The target was a response regulator receiver domain-containing protein from Thermoflavifilum: MAQYPLKKIFLIDDDPIHQQIAVLMLQKAEVVKEVISFHEAQAALDYIRAHETEPEALPEVILLDLNMPVMDGWAFLDAFEQIRDGLLASVRIFIYTSSINYHDRLRAHQYPSVTGYLVKPLSREDIQRIADISHS

The starting binder was a nanobody (VHH), numbered here sequentially along its chain: EVQLVESGGGLVQPGGSLRLSCAASGFTGPILMMAWFRQAPGKEREFVAESSRFWGPLYGASVVGRFTMSRDDSKNTVYLQMNSLRAEDTAVYYCAALTRIARRKTEMYWGQGTLVTVSS

Backbone model:
């Protein structure tokens, strides 16, 4: 019997190498049954809006890069906060970025949906913290 | 009525230790982050340590390995254990707290500071 702490994670990151690394690490650690990758933040947002009443289509966790073209992670967070209701209120966002900027960490606190701030690459501790969401 | 009260500063010899405390009171919203900053004469304020709802303490590069931050939630108090002190650690140390005052609005509060002098 395959037991995963989490059923579904969305990974939103325009960098294909960062995507591949994160997917591999999550699969190797058996943290989640399914990872759905989005290379554009708007595509992820459109998918969420289209499925906002479908629990099986929605993620438990979103890993969100801050630096993306067209729609960056901050714009995604602004948009997500506007629609964060019903089933979406339980979605937990981890910022997953290369930025170590203290000002970015302070800004992240303004978003109630943000649960954590992870600096690339994922560590074993980061993966454990993501897995621990299943116990909350 | 929000107050952050630092204590524990003083004069210490190089290689010595001090423990700073910061007691928080009067907050009506959740405290999202507590941090220590320091400012030496003629220098900009420097990040020292933070503890937040995201996870355990983060440290500035100049103090990692020597300073340890801890929290006693029952007393709304954070501590900074400073070991292996050096002359360049001489500064006024400030406690800061970030709180949510509205859905998308946060505010940072600062203590008055406590002086740490590292000198023979």
């Amino acid at each position: 019997m395959a037991q995963y702490p989490l059923k579904k994670i969305f990974l939103i990151d325009d960098d294909p190498i960062h995507q591949q690394i994160a997917v591999l690490m999550l699969q190797k650690a058996e943290v989640v049954k399914e990872v759905i990758s989005f290379h554009e933040a708007q595509a992820a947002l459109d998918y969420i809006r289209a499925h906002e009443t479908e629990p099986e289509a929605l993620p438990e966790v979103i890993l969100l890069d801050l630096n993306m073209p067209v729609m960056d992670g901050w714009a995604f967070l602004d948009a997500f906060e506007q629609i964060r209701d019903g089933l979406l209120a339980s979605v937990r966002i981890f910022i997953y970025t290369s930025s170590i900027n203290y000002h970015d960490r302070l800004r992240a606190h303004q978003y109630p949906s943000v649960t954590g701030y992870l600096v690339k690459p994922l560590s074993r501790e980061d993966i454990q913290r993501i897995a621990d969401i299943s116990h909350s | 009525e929000v107050q952050l009260v630092e204590s524990g500063g003083g004069l210490v010899q190089p290689g010595g230790s001090l423990r700073l405390s910061c007691a928080a009171s009067g907050f009506t919203g959740p405290i999202l982050m507590m941090a220590w900053f320091r400012q030496a004469p003629g220098k900009e304020r420097e990040f020292v340590a933070e503890s937040s709802r995201f996870w355990g303490p983060l440290y500035g590069a100049s103090v990692v390995g020597r300073f340890t931050m801890s929290r006693d939630d029952s007393k709304n108090t954070v501590y900074l254990q400073m070991n292996s002190l050096r002359a360049e650690d001489t500064a006024v140390y400030y406690c800061a707290a970030l709180t949510r005052i509205a859905r998308r609005k946060t505010e940072m509060y600062w203590g008055q500071g406590t002086l740490v002098t590292v000198s023979s």

The site centred on the target helix carrying Y102, R105 and H109, and the neighbouring strand at G116 and Y117. The binder's framework residues F37 and F47 rested on Y102, CDR2 reached across to the strand, and CDR3 formed salt bridges with the target's D78 and E81. All structures and outcomes came from computation, not from laboratory measurement. Each edit was made on the best design so far, called the reference.

## Round 1: R53K

R53 in CDR2 hydrogen-bonded to the backbone of the target's V114. With R53K, predicted binding was reduced. Lysine made no steady contact, and the binder's F54 lost the target's A108, H109 and V114, although the binder's M33 and W55 gained packing on H109. Lysine preserves the charge but has less reach and fewer hydrogen-bond donors, which may have mattered here.

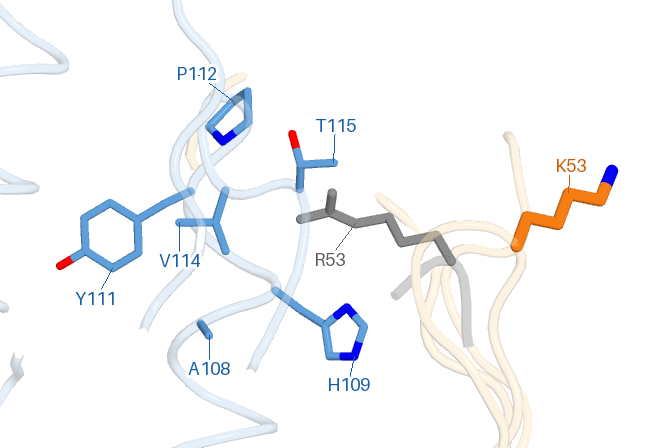
R53K near the target's H109, P112 and V114, with the old side chain gray, the new one orange and target residues blue. In every panel, a dashed line is a polar contact in that particular model; a bond that most other predictions lack is treated as absent in the text.

## Round 2: S52A

S52 in CDR2 only grazed the target's H109. Removing its hydroxyl with S52A reduced predicted binding. No reliable pose emerged, and so faint an original contact did not explain the loss.

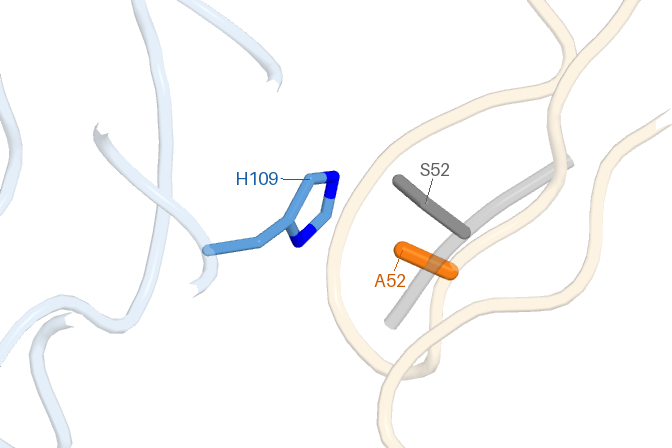
S52A beside the target's H109.

## Round 3: L32F

L32F placed an aromatic ring in CDR1, where leucine had packed on the target's H109. Predicted binding was greatly reduced, and the complex could not be modelled with confidence. A rigid ring may have been too bulky for this spot.

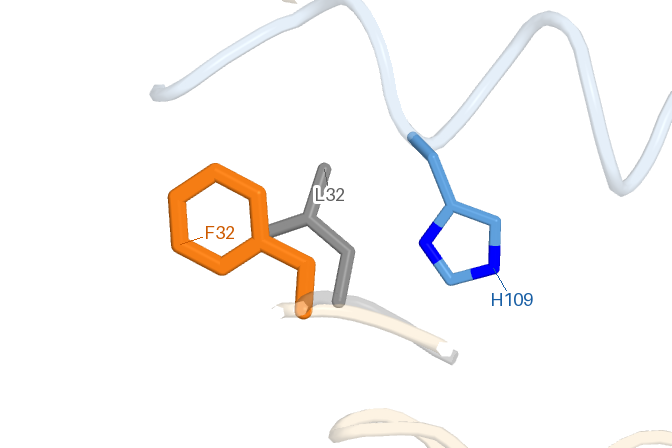
L32F and the target's H109.

## Round 4: L98V

L98 in CDR3 lay against the target's L106 and H109. Shortening it with L98V reduced predicted binding and left the pose uncertain. Valine is also hydrophobic, but perhaps could not reach the helix as leucine had.

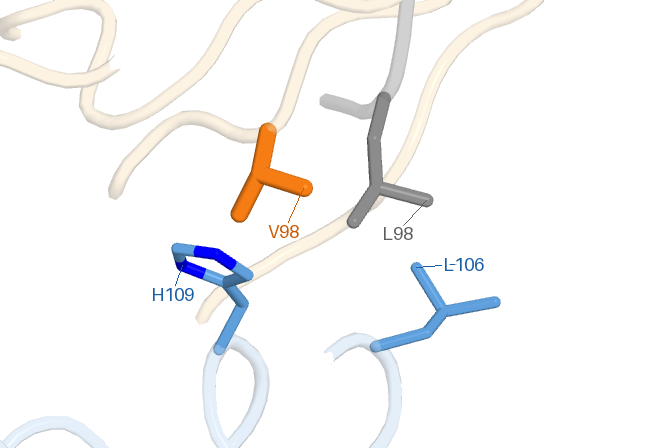
L98V with the target's L106 and H109.

## Round 5: G56S

G56 in CDR2 had no consistent contact with the target. G56S greatly improved predicted binding and became the reference.

Serine hydrogen-bonded to the target's D126 and the backbone of Y117, while its own backbone bonded to R105 and paired with that of Y117. The loop also rearranged: the binder's F54 left the target's A108, H109 and V114 and gained F94, while W55 occupied the vacated surface. The binder's E50 gained a hydrogen bond to H109, and M33 packed on the same histidine. A small polar residue probably fastened the loop to the strand's edge, restricting glycine's flexibility without adding much bulk.

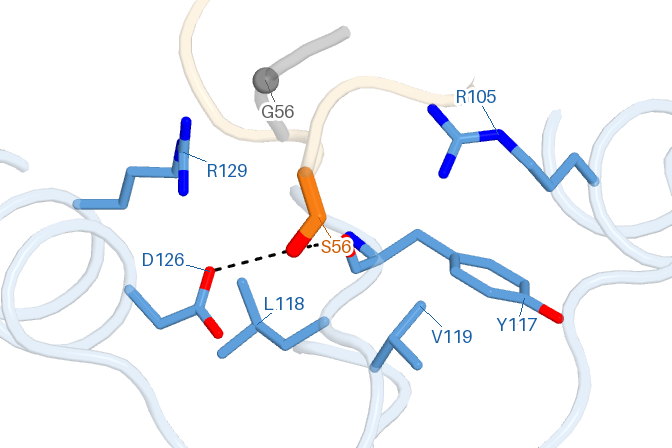
G56S near the target's R105, Y117 and D126, with the old binder laid onto the new pose.

## Round 6: L32Y

In the new reference, L32 only brushed the target's H109. Predicted binding was greatly reduced by L32Y. Tyrosine engaged H109 no better, and the binder's R100 lost a hydrogen bond to the backbone of the target's Q110. Together with round 3, this suggested that rings here disturbed the surrounding loops.

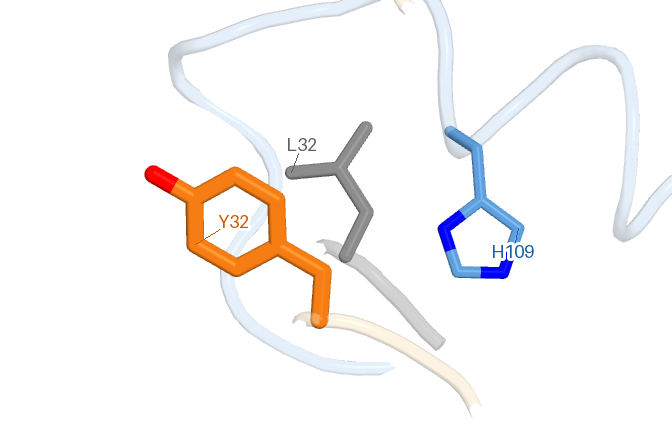
L32Y beside the target's H109.

## Round 7: S56P

S56P replaced the serine that bonded to the target's R105, Y117 and D126. Predicted binding was reduced. Proline retained only the backbone bond to R105, and the binder's F54 lost packing on F94 and D132 along with a backbone bond to Y117. Having neither a hydroxyl nor a backbone NH, proline presumably could not hold the loop against the strand.

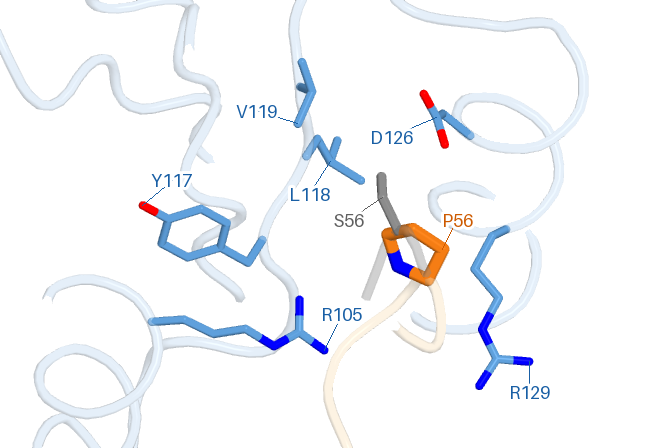
S56P with the target's R105, Y117 and D126.

## Round 8: W55I

W55 in CDR2 covered the target's R105, A108, H109, V114, G116 and Y117, and hydrogen-bonded to the backbone of T115. W55I greatly reduced predicted binding. Isoleucine merely skimmed Y117 and R129, and the binder's F54 moved from F94 and D132 back toward H109. Hydrophobicity alone seemed insufficient: tryptophan offered both a broad face to span helix and strand and a ring NH for hydrogen bonding.

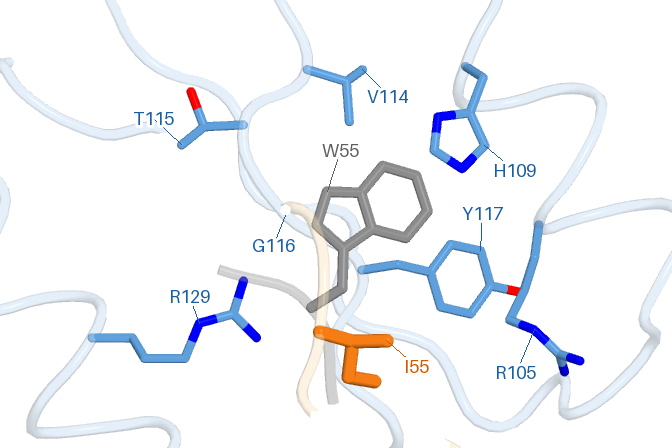
W55I among the target's R105, H109, V114, T115 and Y117.

## Round 9: M33A

M33 in CDR1 packed on the target's H109. Trimming it with M33A improved predicted binding, and the edit joined G56S in the reference. Alanine hardly reached H109, but the binder's E50 gained packing on the target's R105. Removing the long side chain may have let its neighbours settle, which would show that a contact is not always worth the space it takes.

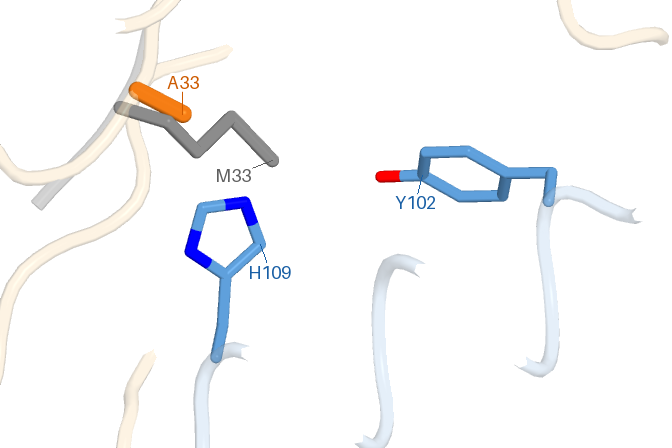
M33A near the target's Y102 and H109.

## Round 10: L58Y

L58 in CDR2 nestled against the target's I100, Y102 and R105. With L58Y, predicted binding was greatly reduced. Tyrosine added a hydrogen bond to the backbone of I100 but lost Y102, and the binder's S56 lost a bond to the backbone of Y117. The new bond apparently could not compensate for a poorer fit.

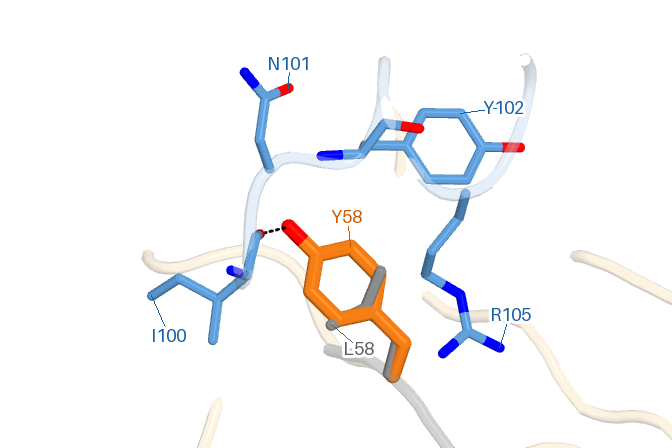
L58Y with the target's I100, Y102 and R105.

## Round 11: F54L

F54 in CDR2 packed on the target's F94, T115, R129, D132 and I133. Exchanging ring for branched chain with F54L reduced predicted binding. Leucine kept only R129, and a new bond from the binder's E50 to the target's Y102 did not offset the loss. This patch probably needed the larger aromatic surface.

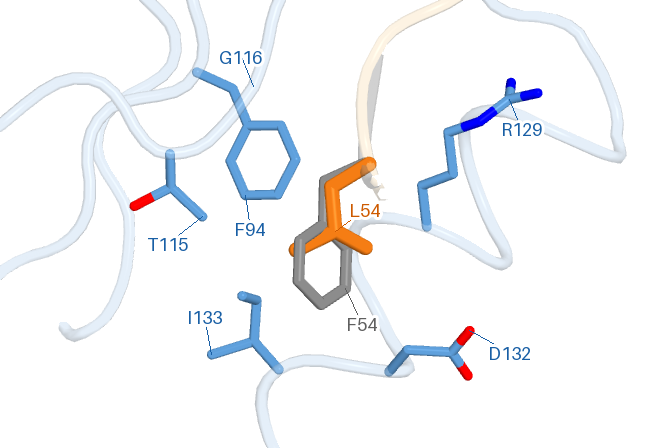
F54L among the target's F94, T115, R129, D132 and I133.

## Round 12: S52A

S52A was tried again, now alongside G56S and M33A, with serine lightly touching the target's R105 and H109. Predicted binding was improved, and the edit entered the reference. Alanine only grazed H109, so contacts did not account for the gain. The reversal from round 2 showed that an edit's effect could depend on its background, though which earlier edit mattered was not isolated.

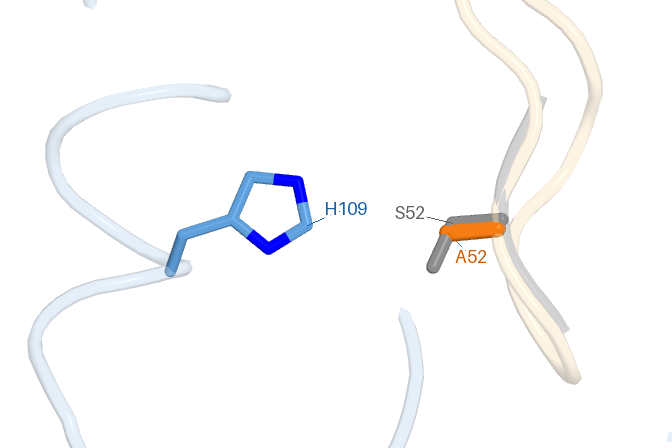
S52A next to the target's H109.

## Round 13: S56W

S56 still linked the target's R105, Y117 and D126. Enlarging it with S56W greatly reduced predicted binding. Tryptophan bonded to R105 and D126 and packed on E125, D126 and R129, but the bonds to Y117 vanished, and the binder's F54 lost F94, T115 and R129. As with proline, giving up the strand pairing probably unseated the loop.

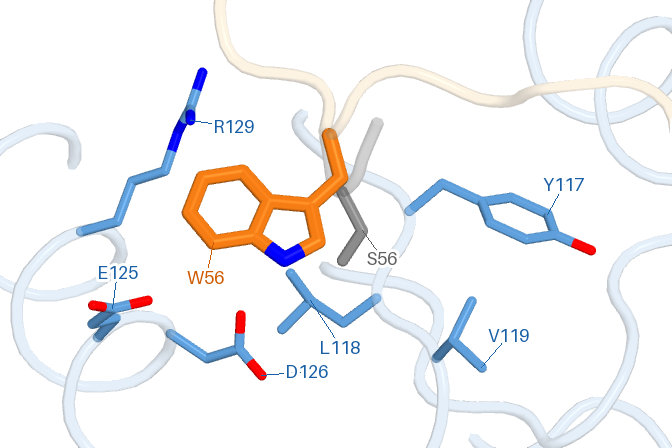
S56W near the target's Y117, E125, D126 and R129.

## Round 14: T106A

T106 in CDR3 rested on the target's Q110. T106A left predicted binding essentially unchanged and was not carried forward. Alanine hydrogen-bonded to Q110 through its backbone, suggesting that the threonine side chain was dispensable.

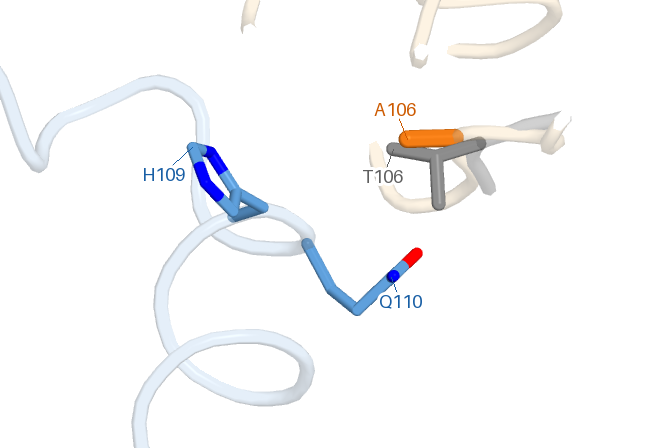
T106A with the target's H109 and Q110.

## Round 15: E50P

E50 in CDR2 packed on the target's Y102 and R105, formed a salt bridge with R105 and hydrogen-bonded to H109. Predicted binding was greatly reduced by E50P, and no dependable pose was found. Proline removed the charge and may also have distorted the binder's strand; this edit could not separate those effects.

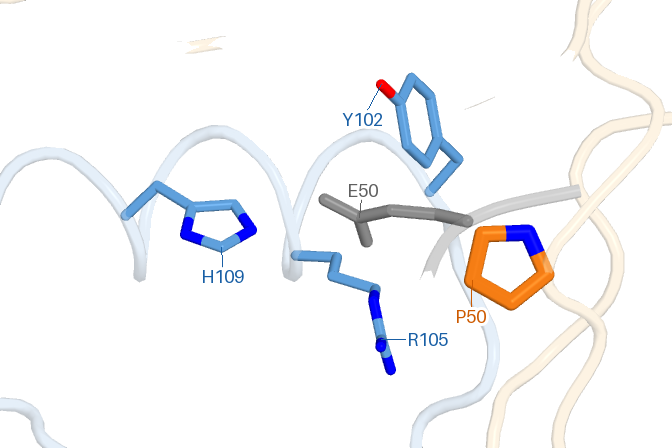
E50P near the target's Y102, R105 and H109, with the variant laid onto the earlier design's pose.

## Round 16: L58E

L58E put an acid where leucine touched the target's I100, Y102 and R105. It greatly reduced predicted binding. Glutamate formed no salt bridge with R105 and, like tyrosine, lost Y102. The binder's E50 gained a bond to Y102 but lost packing on R105, and W55 lost V114. The position seemed to prefer a compact nonpolar side chain despite the nearby positive charge.

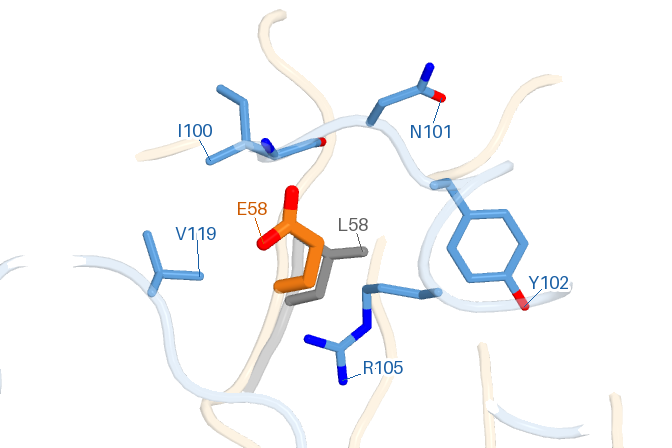
L58E beside the target's I100, Y102 and R105.

## Round 17: R103K

R103 in CDR3 formed a salt bridge with the target's E81. Predicted binding was about the same with R103K, so the reference stood. Lysine only brushed E81, Q110 and P112, suggesting that this particular bridge contributed little.

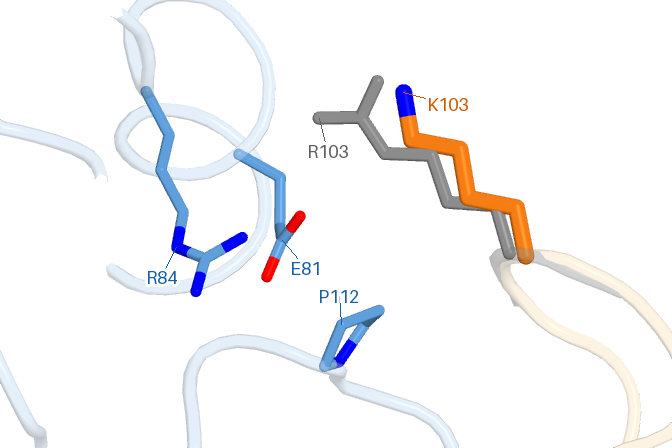
R103K near the target's E81, R84 and P112.

## The design and its target

The best design carried M33A, S52A and G56S: EVQLVESGGGLVQPGGSLRLSCAASGFTGPILAMAWFRQAPGKEREFVAESARFWSPLYGASVVGRFTMSRDDSKNTVYLQMNSLRAEDTAVYYCAALTRIARRKTEMYWGQGTLVTVSS

Its predicted binding was greatly improved over the start, and its interface was modelled with confidence.

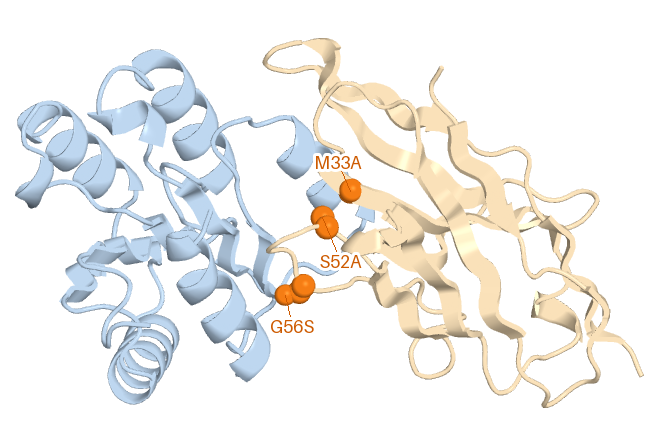
The final complex, with the target pale blue, the binder pale orange and the side chains that differ from the start as orange spheres.

The predictions favored an interface carried by CDR2. They called for phenylalanine at binder position 54 against the target's F94 and I133, tryptophan at 55 spanning helix and strand, serine at 56 bonding to Y117 and D126, and leucine at 58 against I100 and Y102. Glutamate at 50 complemented the target's R105 and H109, though only proline was compared with it. The binder's F37, F47, R100 and R104 also made contacts but were never edited.

Around the target's H109, the predictions favored leucine at binder positions 32 and 98 and alanine at 33, with alanine at 52 helping only after the other retained edits. Arginine was preferred to lysine at 53 in the starting design, while 103 and 106 tolerated the edits tried. The changes to avoid, by these predictions, were rings at 32, proline at 50 or 56, bulk at 56, smaller aliphatic residues at 54 or 55, and tyrosine or glutamate at 58.